# Minibinder design against FtsY

The target is the signal recognition particle receptor FtsY from Planctomycetota.

Target sequence: MGLFKTTIGAIRSGLTKTRERLSGGLRRLVSGRTLSDELIDEIEHHLITADVGVATTRAIIDELRRAHRAGEIERGEDAIDFLRGQLKERWIDADRSLAVAPTAPTVILVAGINGAGKTTSVAKIAKSLRDDGRSVLLAAADTFRAGAVAQLAIWAERLGVELVRGTAGADPAAVAYDAAEAALARGVDVLLIDTAGRLHTQVNLMRQLTKIRDVVAKKIPGAPHEVLLVLDATAGQNAIAQAEQFRDAIDLTGIFLAKLDGTAKGGIVVAIRDRLGIPVKLVGVGETPDDVEPFDPDAFVDAMFGE

Starting binder: SYDDLSDEEKQKYKEIVYEIFGVKNEAELREKLRKLLGYSDGNEDGGMSEEQFQEILAEIIDENAEYIRRELQAQ

This is the structural model for those sequences.
Amino acid sequence: MGLFKTTIGAIRSGLTKTRERLSGGLRRLVSGRTLSDELIDEIEHHLITADVGVATTRAIIDELRRAHRAGEIERGEDAIDFLRGQLKERWIDADRSLAVAPTAPTVILVAGINGAGKTTSVAKIAKSLRDDGRSVLLAAADTFRAGAVAQLAIWAERLGVELVRGTAGADPAAVAYDAAEAALARGVDVLLIDTAGRLHTQVNLMRQLTKIRDVVAKKIPGAPHEVLLVLDATAGQNAIAQAEQFRDAIDLTGIFLAKLDGTAKGGIVVAIRDRLGIPVKLVGVGETPDDVEPFDPDAFVDAMFGE
Amino acid sequence: SYDDLSDEEKQKYKEIVYEIFGVKNEAELREKLRKLLGYSDGNEDGGMSEEQFQEILAEIIDENAEYIRRELQAQ
Repeated sequence: MGLFKTTIGAIRSGLTKTRERLSGGLRRLVSGRTLSDELIDEIEHHLITADVGVATTRAIIDELRRAHRAGEIERGEDAIDFLRGQLKERWIDADRSLAVAPTAPTVILVAGINGAGKTTSVAKIAKSLRDDGRSVLLAAADTFRAGAVAQLAIWAERLGVELVRGTAGADPAAVAYDAAEAALARGVDVLLIDTAGRLHTQVNLMRQLTKIRDVVAKKIPGAPHEVLLVLDATAGQNAIAQAEQFRDAIDLTGIFLAKLDGTAKGGIVVAIRDRLGIPVKLVGVGETPDDVEPFDPDAFVDAMFGE
Repeated sequence: SYDDLSDEEKQKYKEIVYEIFGVKNEAELREKLRKLLGYSDGNEDGGMSEEQFQEILAEIIDENAEYIRRELQAQ
């Protein structure tokens, strides 16, 4: 199972809490009711409290109002399928695939706040690339967290991939430089760099990330080819505000949305699209290395609005 | 947090960590971590002190808290 194949079923079971909150709530709200301006306002409120996002909610609710005024939808129960269709229709992402460098190695920089599942997400990506037959080198650039280094090391051992690390407390940029050099010397397909998720200040964290980016770009022209931000779905709207700060500081190319199975507010994926303008490329739907899949908007909407 | 758990709860959490690292007990975990992290043998300069080991263990437990809790509830 690779990152380029859809894993139906996994996303459905991973969104059980979200489906019960959103779809279950909507079905109870509309049950036996005639669609009206008041019911539409209640539906709009429900979507916003489920973290679907203000911009997308307004757009699909405006379509619902128009259809209602045109006499196309009269029953509350029919509104749910209408909204599902509107959300699918509006979801146009041109490219959600992981970047591939024109010349190996492809350099993937993984950023994220501590506790978001960053190191586990790095391991999931590495396993999927190995399952696709790609050679992978890992870099442990979260150098001040020995536990994070140890976890990445055990995953590297289990996956049969090599790991570049420094001594405890080493300069993260020096580790990234050494890893870029090793990736070139060994001829690997992918260099995957796990970065620090916390320093004294947010400003210092962003400077460290920028330093790593610049160091790998100097060693490998065009790198990093992918800058993934790992976001914790359970943090809701706060995760988006934090993600905007990363975007403003560094050129993010994709989102790994972790812990989607741990929240009833999985509608956050919609809000991420609306506010960040950066594609969600991968989703984590469990705790095992296999609990990752490429994001499929249609499958996601069906899982969220299903029974 | 890990530090707030009873001694019995802490031991259950550690046992899940042993499974994650493919070891059977704390002594094996310490040796595994020593090798994975590049520490020297024993208590010499560059060796892993007991304080360092416990800090690393706490970090691992905190990072995997959700997984550990789910595994314990499944028992």

All structures here are computed, and every outcome is inferred from them rather than measured.

## The binder's loop and second helix

Round 1 changes binder glutamate 44 to lysine, and predicted binding is essentially unchanged. Neither side chain makes a lasting contact with the target from this loop, which may be why reversing the charge matters little. The starting binder remains the parent sequence.

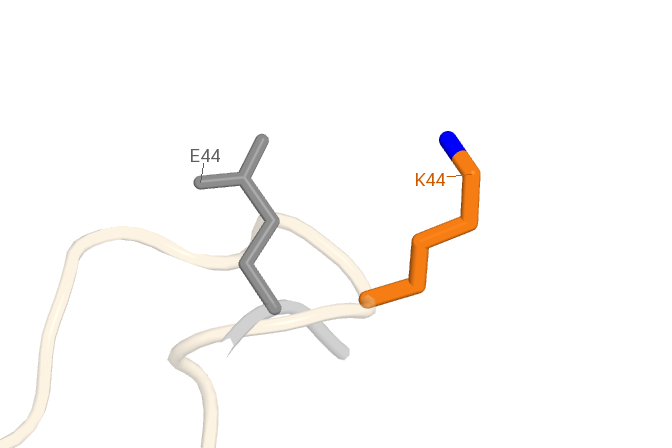
Glutamate 44 to lysine, with the old binder overlaid on the new pose, the old side chain gray and the new one orange; target residues, blue in close-ups, are too distant to appear. The close-ups each come from a single predicted structure, whose polar contacts are dashed; the text goes by what most predictions agree on, which may be fewer bonds.

Round 2 changes glutamate 31 to alanine and asparagine 43 to threonine, giving a better predicted binder. Position 31 in the second helix and position 43 in the loop have no steady target partner before or after, so the contacts do not explain the gain, and neither replacement can be credited alone. Both enter the parent sequence.

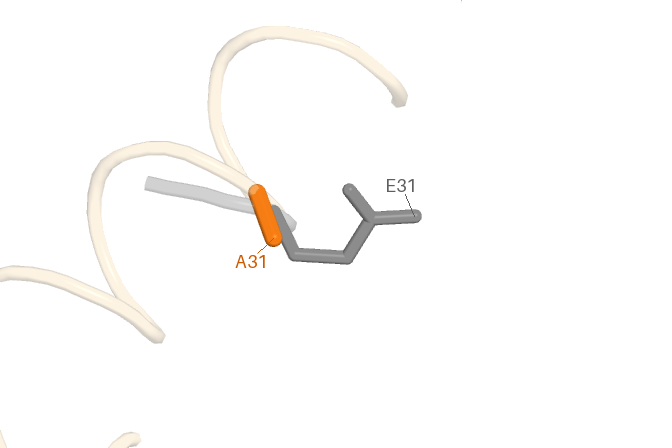
Glutamate 31 to alanine, with no target residue near enough to draw.

## Glutamates of the second and third helices

Round 3, glutamate 59 to arginine, is predicted to destabilize the complex greatly. In the third helix, Glu59 lies against target Arg145 and hydrogen bonds to the backbone of target Ala146 and Gly147. With arginine, the binder cannot be placed reliably. A carboxylate suits backbone amides beside a positive residue, whereas arginine probably forfeits those bonds and adds repulsion. Glu59 stays.

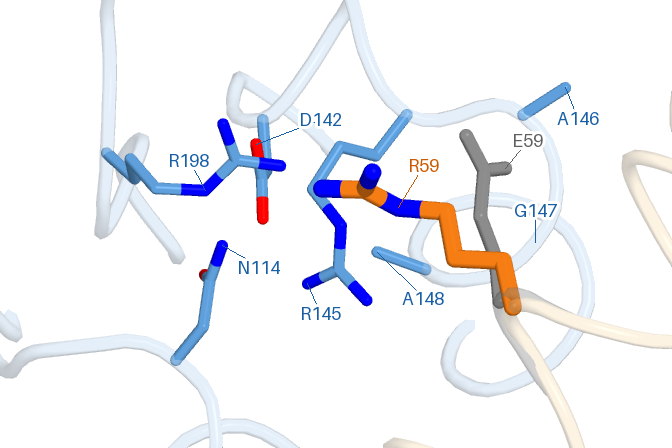
Glutamate 59 to arginine, overlaid on the earlier pose near target Arg145, Ala146 and Gly147.

Round 4 changes glutamate 28 to glutamine and leaves predicted binding about the same. This second-helix position has no persistent target contact in either form. Elsewhere, a backbone hydrogen bond from binder Glu19 to target Arg158 disappears, apparently at little cost. The replacement is not kept.

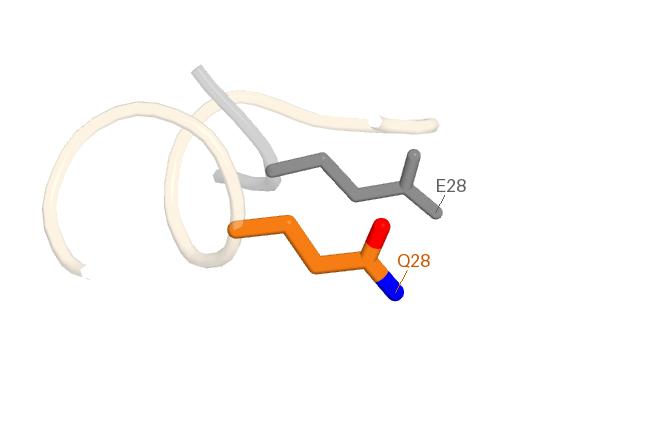
Glutamate 28 to glutamine, with no target residue in drawing range.

In round 5, glutamate 55 to isoleucine makes the design more likely to bind, by the model. Neither residue steadily touches the target, so the contacts offer no explanation. An indirect effect on the third helix, where neighboring Ile56 meets target Ala146, is possible. Ile55 joins the parent sequence.

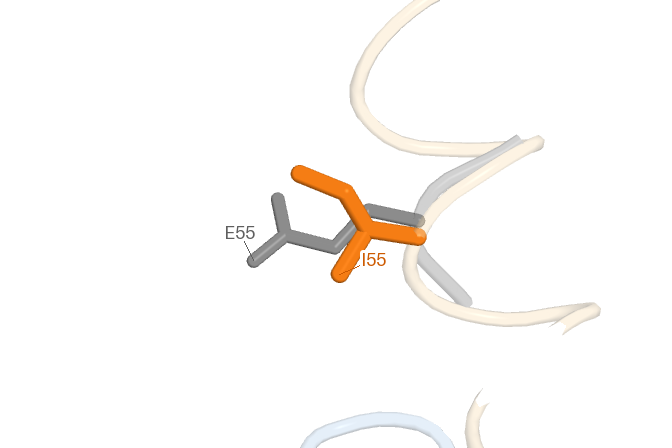
Glutamate 55 to isoleucine, with no target residue close enough to show.

## The first two helices and the adjoining loop

Round 6 combines glutamate 19 to lysine with isoleucine 20 to threonine, and predicted binding is sharply reduced. In the first helix, Glu19 grazes target Arg158 and the Ile20 backbone hydrogen bonds to it. Lys19 loses contact, and Thr20 only brushes that arginine. Packing also changes elsewhere: binder Leu33 and Leu36 gain contacts, but Phe21, Leu37 and Glu59 leave target Ala150, Ala146 and Arg145, respectively. Positive charge near the arginine, lost hydrophobic bulk or both may be responsible. Neither replacement is retained.

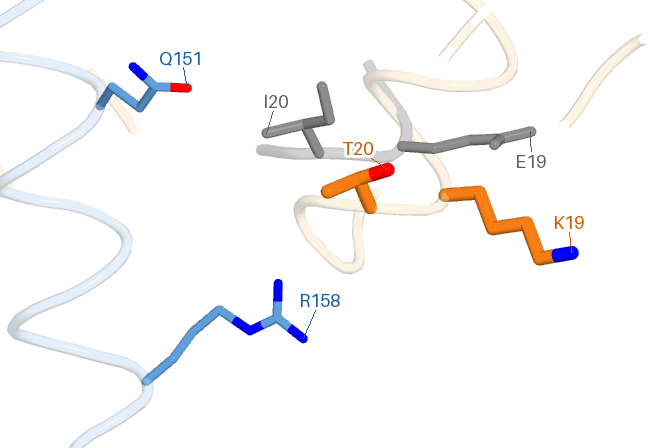
Glutamate 19 to lysine and isoleucine 20 to threonine, with target Gln151 and Arg158.

Round 7 changes leucine 33 to phenylalanine and leucine 37 to isoleucine, producing a much poorer predicted binder. Position 33 only skims target Ala150 either way. Binder Leu37, also in the second helix, covers target Ala146, Val149 and Ala150, while its backbone hydrogen bonds to target Arg165. Ile37 keeps only the alanine contacts. Branching closer to the backbone may fit this patch poorly, although the bulkier Phe33 could also contribute. Both leucines stay.

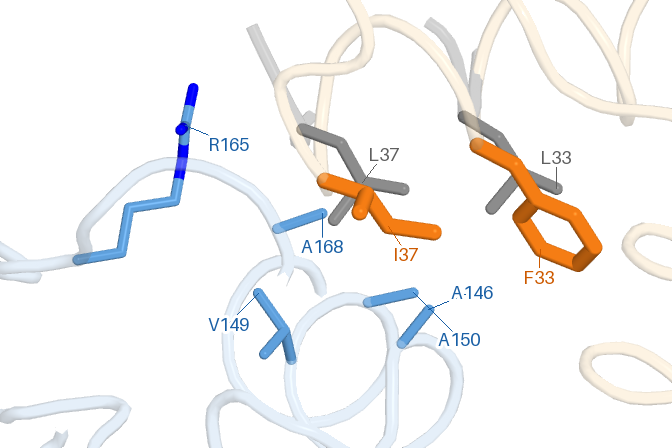
Leucine 33 to phenylalanine and leucine 37 to isoleucine, with target Ala146, Val149, Ala150 and Arg165.

Round 8, lysine 32 to glutamate, reduces predicted binding. The salt bridge from second-helix Lys32 to target Glu157 gives way to neighboring negative charges. Binder Lys35 takes up a bridge to Glu157, which may cushion the loss. The parent sequence keeps Lys32.

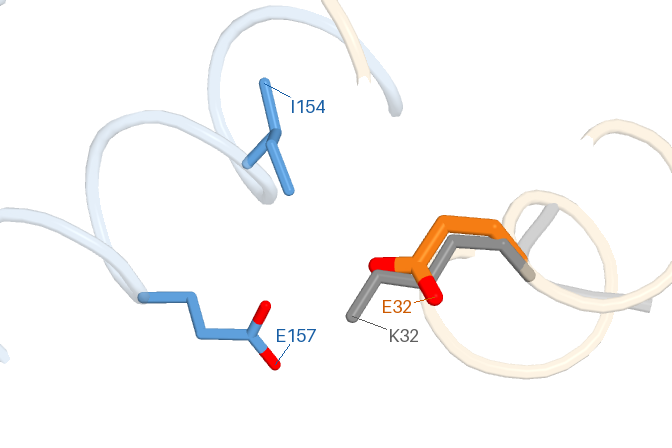
Lysine 32 to glutamate, beside target Ile154 and Glu157.

With glycine 38 to tryptophan in round 9, the design is far less likely to bind, by the model. Gly38 sits in the loop, just reaching target Arg165. The variant adopts a different pose, with Trp38 against target Arg207, Gln208 and Lys211. The original arrangement may need glycine's small size or backbone freedom, and Gly38 is retained.

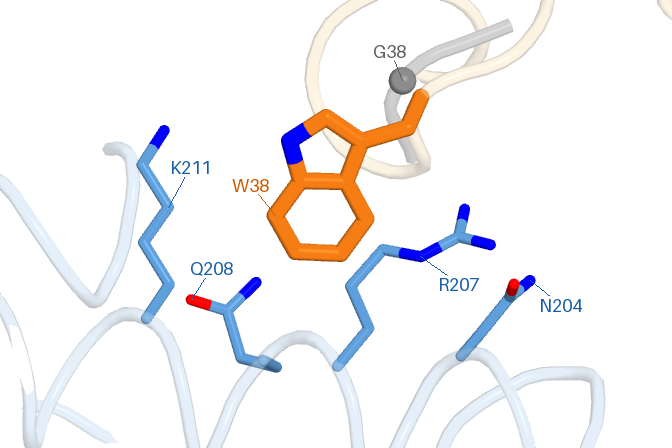
Glycine 38 to tryptophan, with the old binder overlaid on the new pose near target Arg207, Gln208 and Lys211.

## The far end of the third helix

Round 10 pairs glutamate 66 to threonine with tyrosine 67 to asparagine, and is predicted to destabilize the complex severely. Binder Glu66 lies against the like-charged target Glu287, which Tyr67 touches lightly. Afterward, Thr66 meets target Lys259 and Asn67 hydrogen bonds to Glu287. Binder Glu63 also gains hydrogen bonds to the target backbone at Lys118 and Thr119, while Glu59 stops packing against target Gly147. These mostly favorable-looking changes do not explain so large a loss. The pair is dropped.

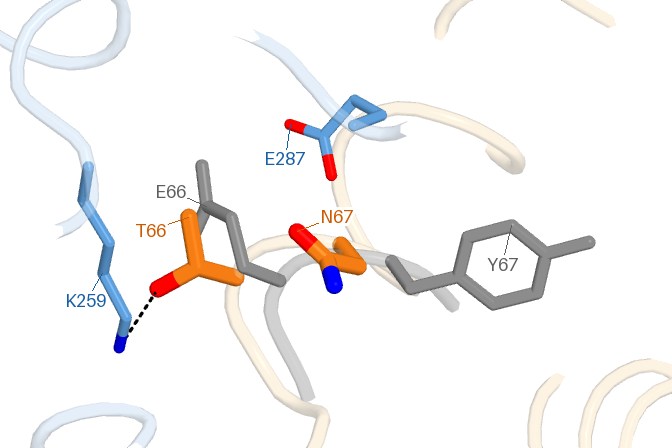
Glutamate 66 to threonine and tyrosine 67 to asparagine, with target Lys259 and Glu287.

## Around the target helix from Ala146 to Arg158

Round 11 changes isoleucine 20 to methionine and lysine 32 to leucine, yielding a poorer predicted binder. Met20 preserves the backbone hydrogen bond to target Arg158, but Leu32 trades the salt bridge with target Glu157 for a glancing contact with target Ile154. The missing bridge is a plausible cause, though methionine's effect is not isolated. Neither replacement carries forward.

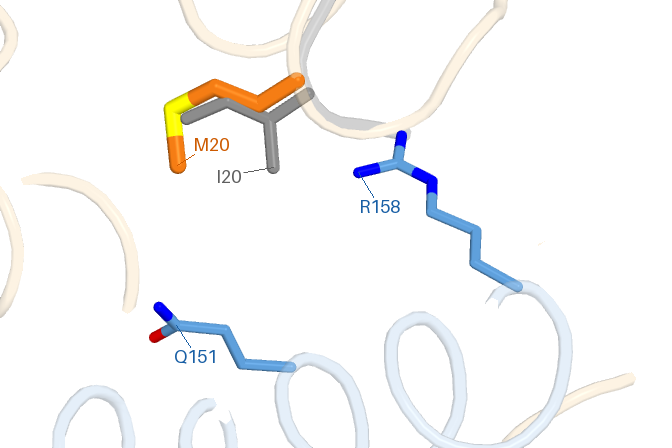
Isoleucine 20 to methionine, near target Gln151 and Arg158.

In round 12, leucine 33 to tyrosine and leucine 37 to isoleucine together greatly reduce predicted binding. The leucines normally face the patch around target Ala150, but the variant has no dependable placement from which to read new contacts. As in round 7, an aromatic residue at 33 combined with Ile37 may disturb second-helix packing. The parent sequence stands.

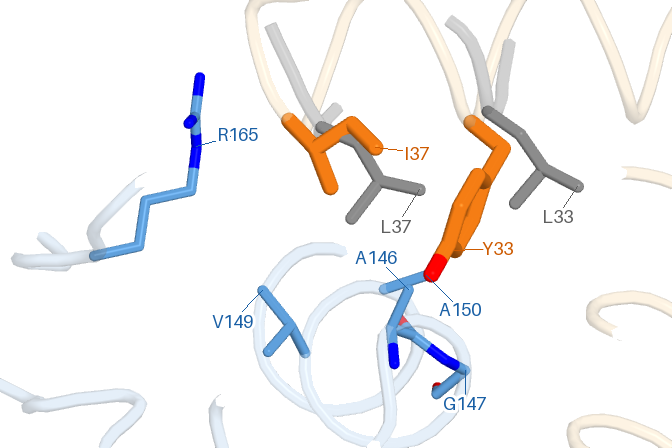
Leucine 33 to tyrosine and leucine 37 to isoleucine, overlaid on the earlier pose near target Ala146, Val149, Ala150 and Arg165.

Round 13, lysine 32 to phenylalanine, makes the design much less likely to bind, by the model. The ring rests against target Ile154 but cannot pair with target Glu157. Every replacement tried here removes this position's salt bridge, suggesting that charge pairing is worth more than added hydrophobic contact. Lys32 stays.

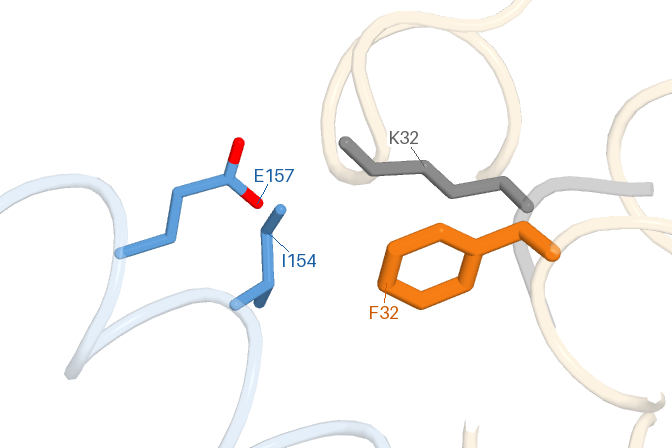
Lysine 32 to phenylalanine, with target Ile154 and Glu157.

Round 14 changes phenylalanine 21 to leucine and leucine 37 to glutamine, and predicted binding is heavily reduced. First-helix Phe21 spans target Ala150 and Ile154, whereas Leu21 reaches only Ile154. Gln37 loses leucine's packing and backbone hydrogen bond, merely grazing target Arg165. The binder shifts, bringing its Ile60 against target Gln151 and its Glu63 to the backbone of target Lys118. Together, a smaller and a more polar side chain probably cover the nonpolar patch less well. Both are discarded.

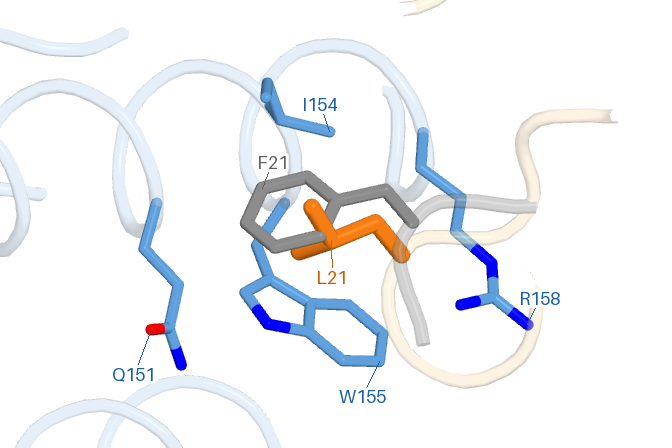
Phenylalanine 21 to leucine, with the old binder overlaid on the new pose near target Gln151, Ile154, Trp155 and Arg158.

## The interface as a whole

The best design carries glutamate 31 to alanine, asparagine 43 to threonine and glutamate 55 to isoleucine. It is a far better predicted binder than the start, with a confidently modelled interface, although none of these positions steadily contacts the target.

Final binder: SYDDLSDEEKQKYKEIVYEIFGVKNEAELRAKLRKLLGYSDGTEDGGMSEEQFQIILAEIIDENAEYIRRELQAQ

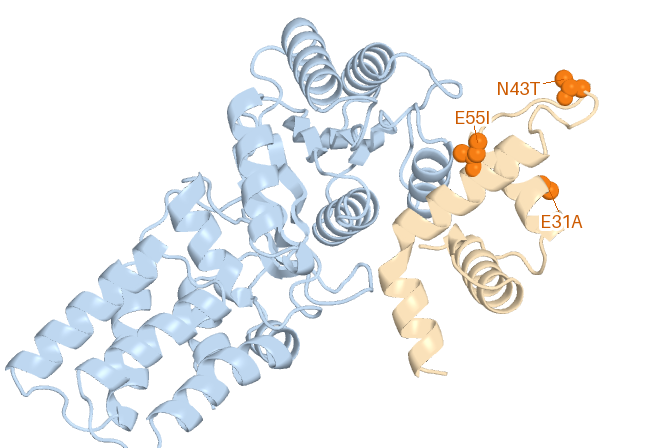
The final complex, with the target pale blue, the binder pale orange and side chains that differ from the start as orange spheres.

The predictions favor hydrophobic cover for target Ala146, Val149, Ala150, Ala153 and Ile154, supplied by the binder's aromatic Phe21 and aliphatic Leu36, Leu37 and Ile56. Around it, they favor a positive Lys32 opposite target Glu157, an acidic Glu59 at the backbone of target Ala146 and Gly147, and glycine at binder position 38. The binder's backbone hydrogen bonds to target Arg158 and Arg165. Binder Glu63 pairs with target Arg145, Asn64 with target Gln151, and Arg70 with target Asp261 and Glu287, though no round tests these positions.

The predictions disfavor losing the charge at binder position 32, reversing it at 59, or adding bulk at 38. They also disfavor the paired replacements tried at 19 and 20, 21 and 37, 33 and 37, and 66 and 67, even where new contacts appear. Overall, they favor preserving the contacting residues and seeking gains at positions outside direct contact.